Reading the interface of a minibinder, mutation by mutation

The starting design is an 81-residue helical minibinder that lays its first and third helices against a fibronectin type III domain-containing protein from Bacillaceae. All structures and effects on binding described here come from computer prediction, not laboratory measurement.

Target: TDLRNRGKQQVNSLTKKLLPDAPAGLTAGTPTATSVSLSWEAVTHESGISEYRIYQDGVQVGTSATSSYQVTGLTAETTYNFEVTTVSQGIESNKSVAVSVTTAAA

Starting design: SSFRERMARIGRRRMRLLKILQRIFDELEGADDPLEVFEKHEDEFEETAEELEDLAEDDELGLSFLRRAKEIFREFKRAVQ

Computed backbone of the complex, before any changes:
Amino acid sequence: TDLRNRGKQQVNSLTKKLLPDAPAGLTAGTPTATSVSLSWEAVTHESGISEYRIYQDGVQVGTSATSSYQVTGLTAETTYNFEVTTVSQGIESNKSVAVSVTTAAA
Amino acid sequence: SSFRERMARIGRRRMRLLKILQRIFDELEGADDPLEVFEKHEDEFEETAEELEDLAEDDELGLSFLRRAKEIFREFKRAVQ
Repeated sequence: TDLRNRGKQQVNSLTKKLLPDAPAGLTAGTPTATSVSLSWEAVTHESGISEYRIYQDGVQVGTSATSSYQVTGLTAETTYNFEVTTVSQGIESNKSVAVSVTTAAA
Repeated sequence: SSFRERMARIGRRRMRLLKILQRIFDELEGADDPLEVFEKHEDEFEETAEELEDLAEDDELGLSFLRRAKEIFREFKRAVQ
């Protein structure tokens, strides 16, 4: 057990150095029939942040260099789930807590 | 571009090595033969490490990560022999 605990601690330390945080505070603005603005808390990492990736119902739909993204091309009166990840030095974070958005009537 | 694709490949190998190490230490819980746990994953670990070394040839962050990951694997494998 001591060997296992020491090993897990070293792996956790390596993980903390390389894995960026998932974005927190993902929120959506008021959607239109075809679009919605997403925003989140900017992530910091010792190695810097390359980009954020935006997922719509599990499929990547875009990237952003800043802590916001405008989703377009949506269908009216439809519910979508959005998640965002952080990328640092080629390593992608876990996905954020999802936000659910129902678009407006056309 | 070529640089973003190279960084993505490096990132995937880093994450793969990390997941292998995590799995090893999780499997050690309750293992009757700890050496077998390391040996079970050794081929995948070494193959991934070699790929990462080739990709991260002049990337100091990638090489530092690789050195540390190898140290963890080899040190703890030796400890159970």

The binder's Leu18, Leu21, Phe25, Phe65, Ile72 and Phe76 cover a helical stretch of the target running from Leu3 to Leu18. The binder's Met7 and Met15 rest on a target loop, at Gln89 and Ile91, while its Arg4 and Asp26 form salt bridges with target Glu51 and Lys8. Each round mutates the running best, initially this design, and is compared with it.

1. Q: In the first helix, methionine 7 to glutamate is paired with glycine 11 to phenylalanine. Met7 rests on target Gln89, and Gly11 grazes target Gly90 and Ile91. Is the variant predicted to bind worse? A: Yes, worse, and it is dropped. No reliable pose emerges. A ring may not fit where glycine lies against the loop, but the glutamate could also be responsible.

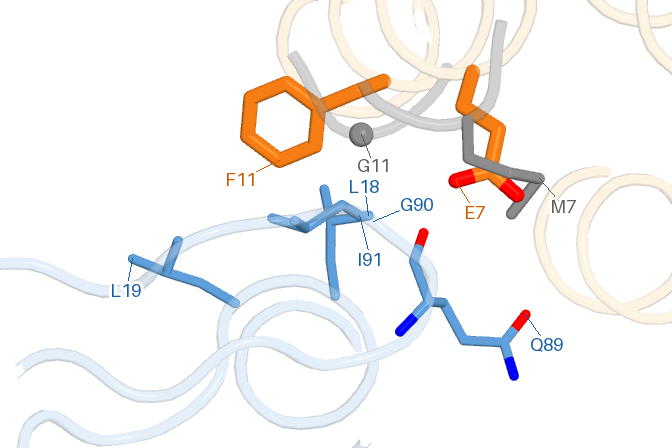
Glycine 11 to phenylalanine and methionine 7 to glutamate near target Gln89, Gly90 and Ile91, with old side chains gray, new ones orange and target residues blue. Dashes in these pictures mark polar contacts in a single prediction; the discussion ignores those that don't recur across predictions.

2. Q: Valine 80 to aspartate alters a third-helix residue that just brushes target Leu3. Is predicted binding enhanced? A: No, greatly diminished, with no dependable pose. So light a contact hardly explains this; aspartate may disturb the helix or sit poorly beside leucine.

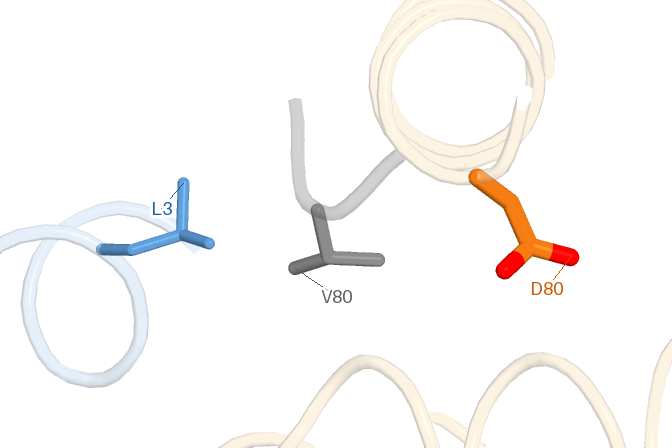
Valine 80 to aspartate beside target Leu3, with the variant laid onto the earlier pose.

3. Q: Methionine 7 to histidine and glycine 11 to methionine replace the residues facing target Gln89, Gly90 and Ile91. Say whether this raises predicted binding. A: It doesn't; it lowers it sharply, leaving the pose uncertain. Both pairs that enlarge Gly11 fare badly, suggesting crowding, though neither isolates that position.

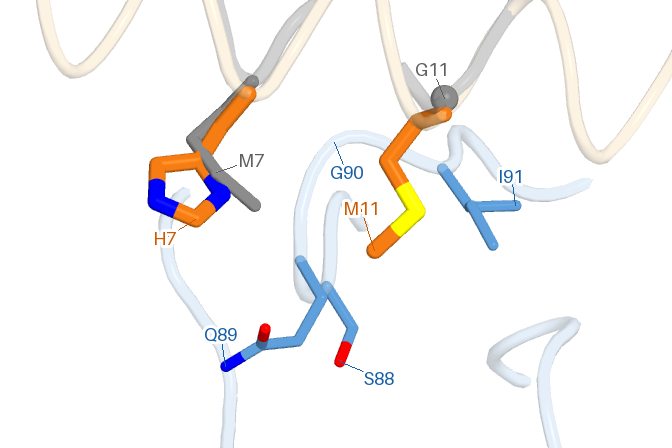
Glycine 11 to methionine and methionine 7 to histidine near target Ser88 to Ile91, with the variant laid onto the earlier pose.

4. Q: Leucine 21 to lysine changes a first-helix residue that lies against target Val11. Classify its predicted effect as affinity-enhancing, affinity-reducing or neutral. A: Strongly affinity-reducing, with no convincing pose. Burying a charge in a hydrophobic contact is the likely cost.

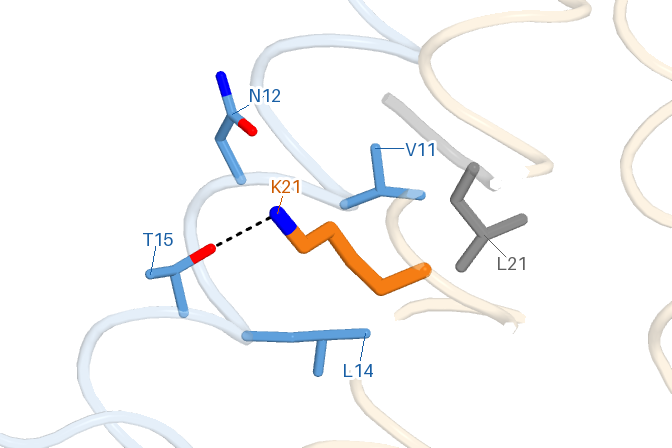
Leucine 21 to lysine near target Val11, Asn12, Leu14 and Thr15.

5. Q: Leucine 21 to arginine, phenylalanine 25 to tyrosine and phenylalanine 76 to leucine come together. On the target, Leu21 touches Val11; Phe25 covers Gly7, Lys8 and Val11; and Phe76 covers Leu3, Arg6, Gly7 and Gln10. Does predicted binding go down? A: Yes, steeply, and no pose is trustworthy. Another charge at position 21 could suffice, but the other mutations may contribute.

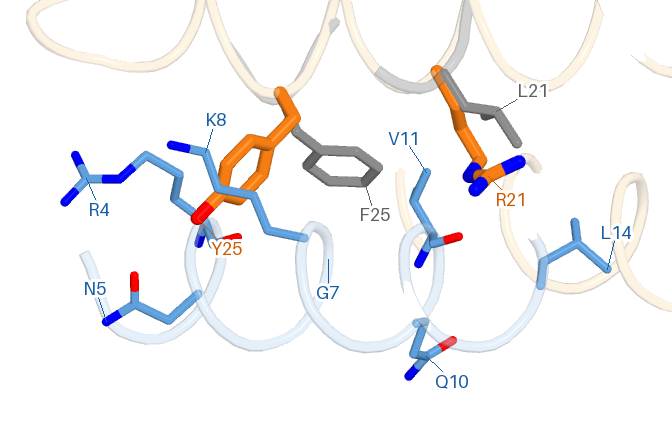
Phenylalanine 25 to tyrosine and leucine 21 to arginine near target Gly7, Lys8, Val11 and Leu14, with the variant laid onto the earlier pose.

6. Q: Alanine 8 to isoleucine joins glutamate 29 to leucine and arginine 68 to aspartate. Ala8 skims target Gly90, the loop residue Glu29 leans on target Arg4, and Arg68, in the third helix, hydrogen-bonds to target Gln10 and touches Leu14. Is the variant expected to bind worse? A: No, better, and it becomes the running best. Asp68 keeps the Leu14 contact and trades the hydrogen bond for a salt bridge with target Lys17. Ile8 only grazes the target loop. Leu29 stays against target Arg4, which gains a backbone hydrogen bond with binder Phe25 and a salt bridge with binder Asp26. Better charge pairing plausibly helps, though no single mutation can be credited.

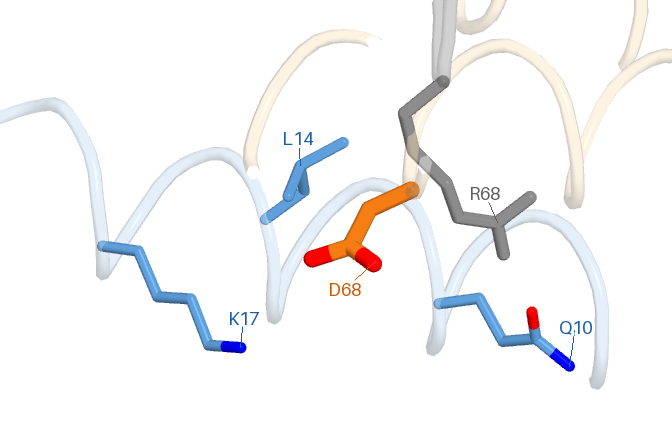
Arginine 68 to aspartate with target Gln10, Leu14 and Lys17.

7. Q: Methionine 7 to glutamine alters the side chain resting on target Gln89. Is predicted binding enhanced? A: Yes, enhanced, giving a new running best. Gln7 keeps the packing and adds a hydrogen bond to Gln89. Pairing two amides apparently outweighs losing binder Asp26's bridge to target Arg4 and binder Leu61's contact with target Ser47.

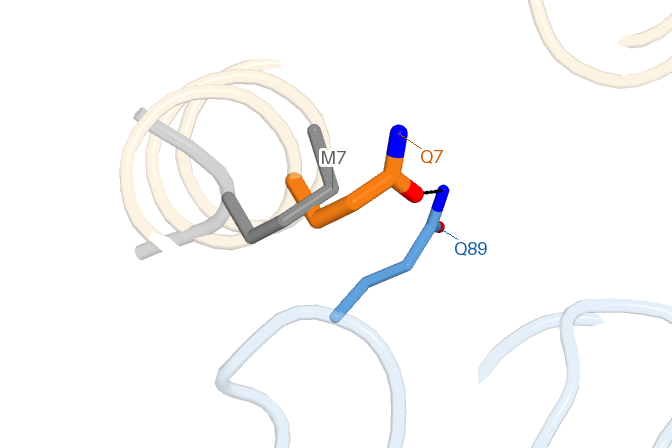
Methionine 7 to glutamine beside target Gln89.

8. Q: Phenylalanine 76 to tyrosine adds a hydroxyl to the ring covering target Leu3, Arg6, Gly7 and Gln10. Say whether it raises predicted binding. A: It doesn't; binding is about flat, so Phe76 stays. Tyr76 keeps those contacts and hydrogen-bonds to Gln10 and the Gly7 backbone, perhaps only replacing bonds to water.

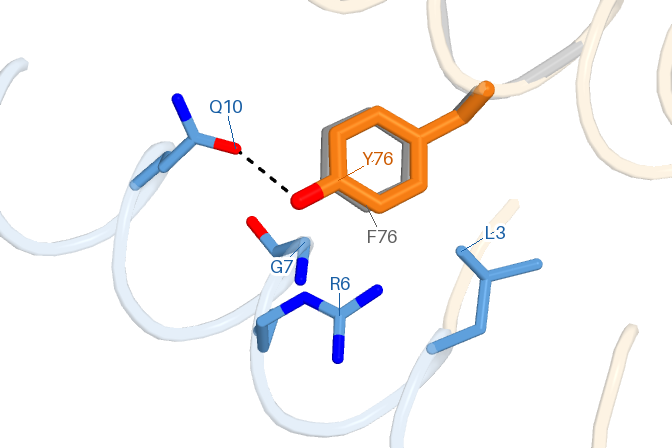
Phenylalanine 76 to tyrosine with target Leu3, Arg6, Gly7 and Gln10.

9. Q: Arginine 14 to leucine replaces a first-helix residue that now lies against target Leu18 and hydrogen-bonds to target Ser47 and Gln89. Is it predicted to be affinity-enhancing, affinity-reducing or neutral? A: Strongly affinity-reducing. The new leucine merely brushes target Ile91, and binder Met15 and Leu18 also lose hold of target Leu18. The position seems to need a long side chain with a polar tip.

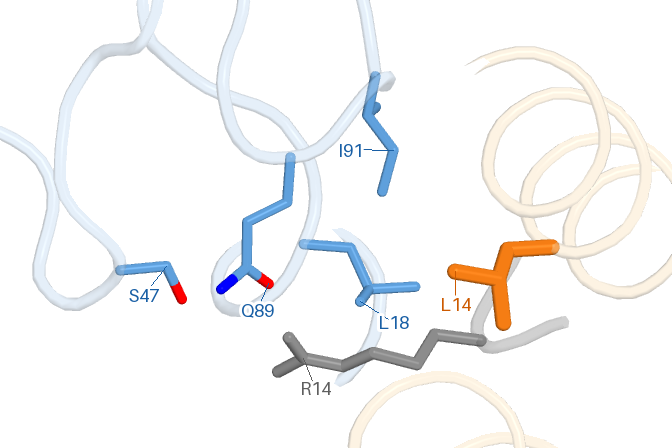
Arginine 14 to leucine with target Leu18, Ser47, Gln89 and Ile91.

10. Q: Isoleucine 72 to valine shortens a third-helix residue touching target Gln10 and Leu14. Does predicted binding go down? A: No, it stays roughly level, and Ile72 is retained. Val72 reaches only Gln10, and binder Gln22 leaves target Val11, so the lost contacts appear to matter little.

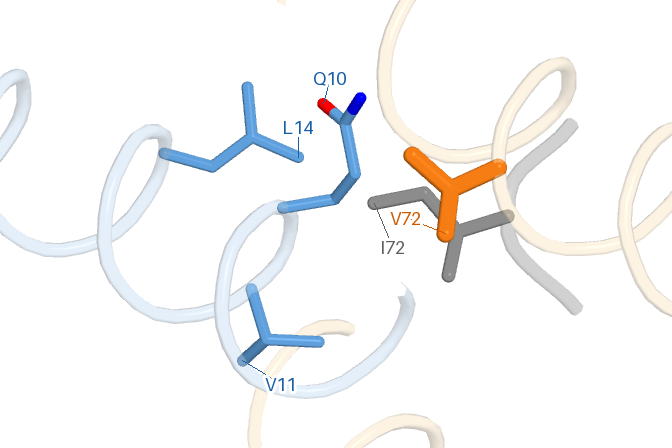
Isoleucine 72 to valine with target Gln10, Val11 and Leu14.

11. Q: Alanine 69 to tyrosine enlarges a third-helix residue in light contact with target Leu14. Is the variant expected to bind worse? A: Yes, far worse, with no reliable pose. There is probably too little room for the ring.

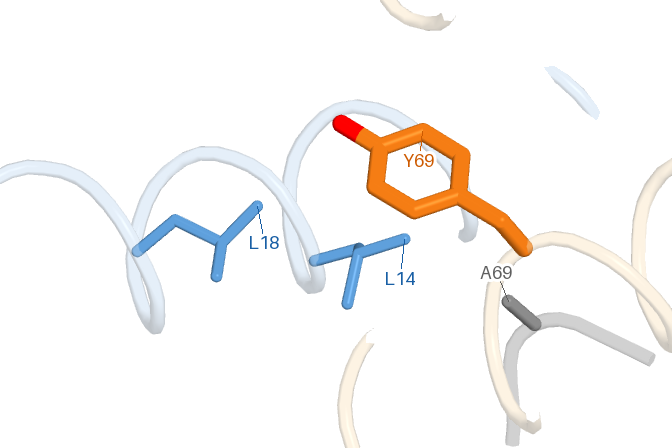
Alanine 69 to tyrosine near target Leu14 and Leu18.

12. Q: Glutamate 75 to lysine reverses a third-helix charge that has no consistent target contact. Is predicted binding enhanced? A: No, essentially unaltered, and the mutation is not kept. Lys75 hydrogen-bonds to target Gln10, and binder Asp26 regains its bridge to target Arg4. These bonds may be too exposed to add much.

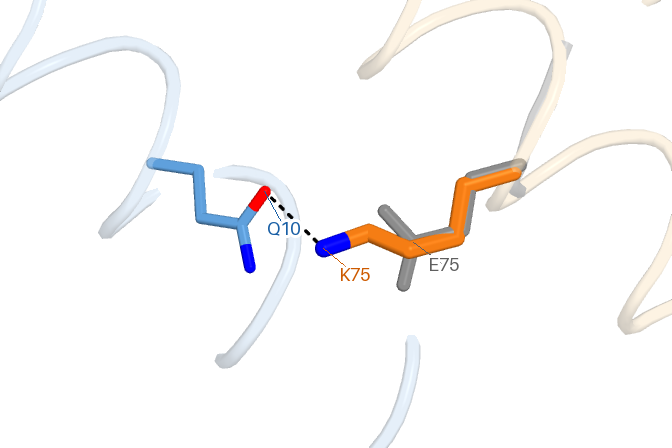
Glutamate 75 to lysine beside target Gln10.

13. Q: Arginine 14 to methionine accompanies phenylalanine 65 to isoleucine and alanine 69 to tyrosine. On the target, Arg14 engages Leu18, Ser47 and Gln89, Phe65 covers Leu14 and Leu18, and Ala69 grazes Leu14. Say whether this raises predicted binding. A: It doesn't; it lowers it greatly, and the pose is unresolved. Tyr69 alone was already costly, so the other mutations cannot be judged separately.

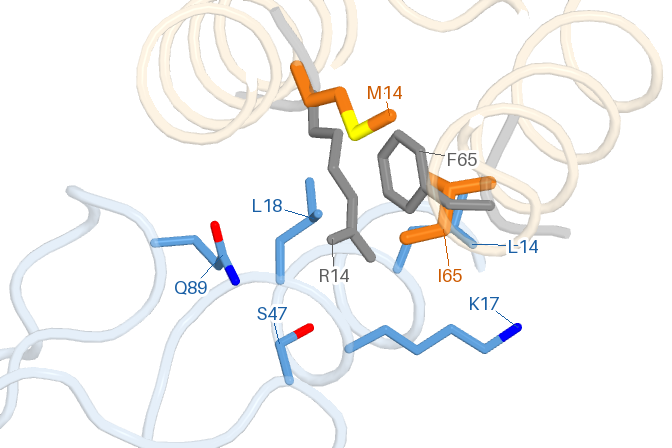
Phenylalanine 65 to isoleucine and arginine 14 to methionine near target Leu14, Leu18, Ser47 and Gln89.

14. Q: Isoleucine 8 to threonine comes with arginine 14 to valine. Ile8 brushes target Gln89 and Gly90, while Arg14 touches target Leu18 and bonds to Ser47 and Gln89. Classify the predicted effect on affinity. A: Strongly affinity-reducing, and the binder shifts. Thr8 grazes Gly90, and Val14 keeps only the Leu18 contact. Binder Leu28 and Leu29 gain contacts near the start of the target helix, but Gln7 loses its bond to Gln89. Removing the polar tip at position 14 is the likelier cause, given round 9.

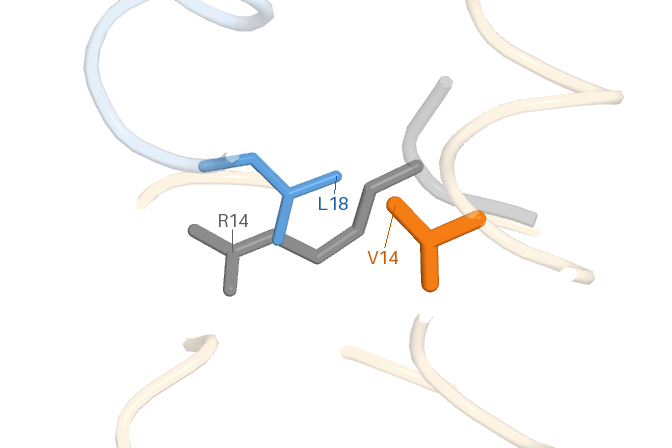
Arginine 14 to valine beside target Leu18, with the old binder laid onto the new pose.

15. Q: Glutamine 7 to leucine replaces the amide that packs and hydrogen-bonds with target Gln89. Does predicted binding go down? A: Yes, it goes down, so Gln7 stays. Leu7 packs without the bond, and binder Arg14 loses its bond to target Ser47. The two contacts lost in round 7 return without compensating, which supports the value of the amide pairing.

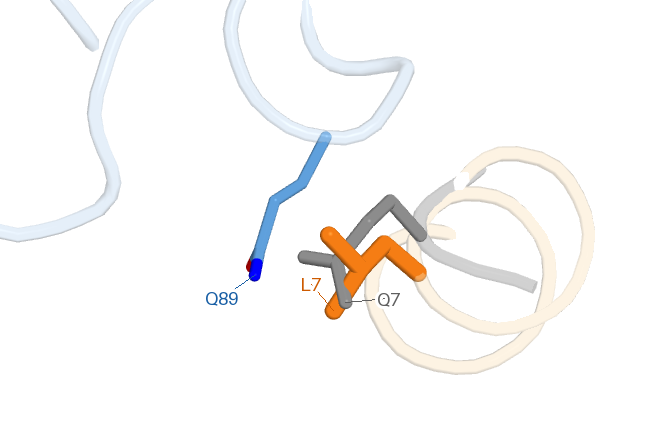
Glutamine 7 to leucine beside target Gln89.

16. Q: Arginine 4 to alanine, isoleucine 8 to asparagine and leucine 61 to valine are combined. Binder Arg4 bridges to target Glu51, Ile8 skims target Gln89 and Gly90, and Leu61, in the third helix, touches target Glu46. Is the variant expected to bind worse? A: No, about equally, and the running best stands. Ala4 loses the bridge, Asn8 hydrogen-bonds to the Gly90 backbone, and Val61 still touches Glu46. Either the bridge matters little or the changes offset one another.

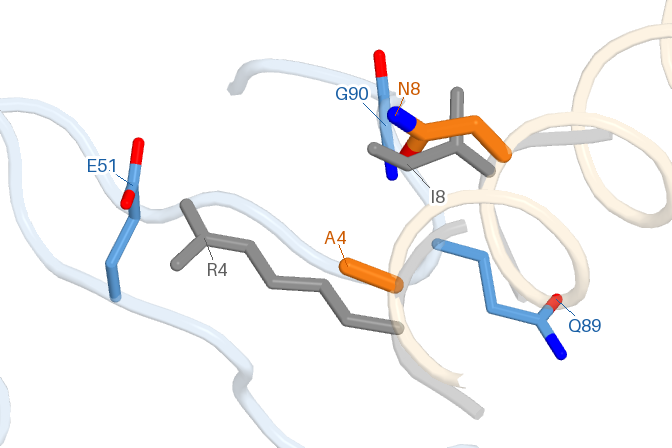
Isoleucine 8 to asparagine and arginine 4 to alanine with target Glu51, Gln89 and Gly90.

17. Q: Arginine 14 to lysine is paired with phenylalanine 76 to serine. Arg14 engages target Leu18, Ser47 and Gln89, while Phe76 covers target Leu3, Arg6, Gly7 and Gln10. Is predicted binding enhanced? A: Yes, enhanced, and both are carried forward. Lys14 keeps the Leu18 contact and the Gln89 bond, Ser76 only brushes Leu3, and binder Asp26 again bridges to target Arg4. Lysine preserves the long, polar-tipped shape, but the contacts do not clearly explain the gain, and neither mutation is tested alone.

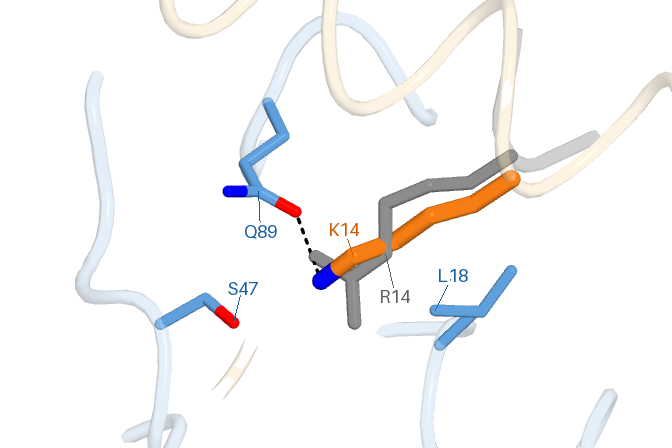
Arginine 14 to lysine with target Leu18, Ser47 and Gln89.

The best design overall comes from round 17 and carries Gln7, Ile8, Lys14, Leu29, Asp68 and Ser76. It is predicted to bind far better than the start, with a confidently modelled interface.

Final design: SSFRERQIRIGRRKMRLLKILQRIFDELLGADDPLEVFEKHEDEFEETAEELEDLAEDDELGLSFLRDAKEIFRESKRAVQ

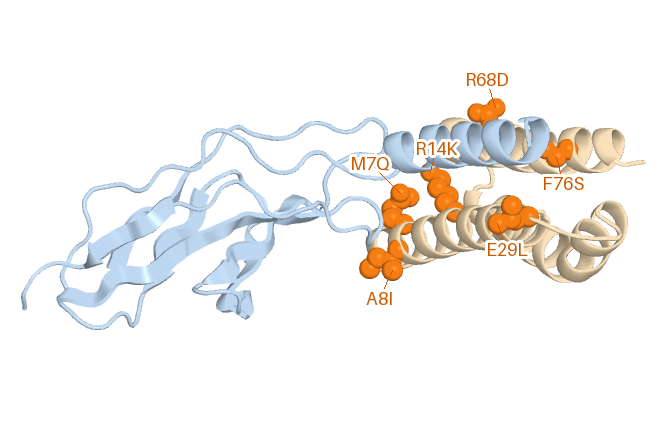
The final complex, with the target pale blue, the binder pale orange and side chains that differ from the start as orange spheres.

The predictions favor a hydrophobic cover over target Val11, Leu14, Thr15 and Leu18, supplied by binder Met15, Leu18, Leu21, Phe25 and Phe65. They favor hydrogen bonds to target Gln89, from glutamine at binder position 7 and a long basic residue at 14. In the best design, binder Asp26 and Asp68 also meet the target's Arg4, Lys8 and Lys17, though their separate worth is untested. Position 76 does not need a ring, at least alongside Lys14, and extra hydrogen bonds from 75 or 76 to target Gln10 bring no clear gain. The predictions disfavor a positive charge at binder position 21, aspartate at 80, a purely hydrophobic residue at 14, and bulk at 69 or, less certainly, at 11.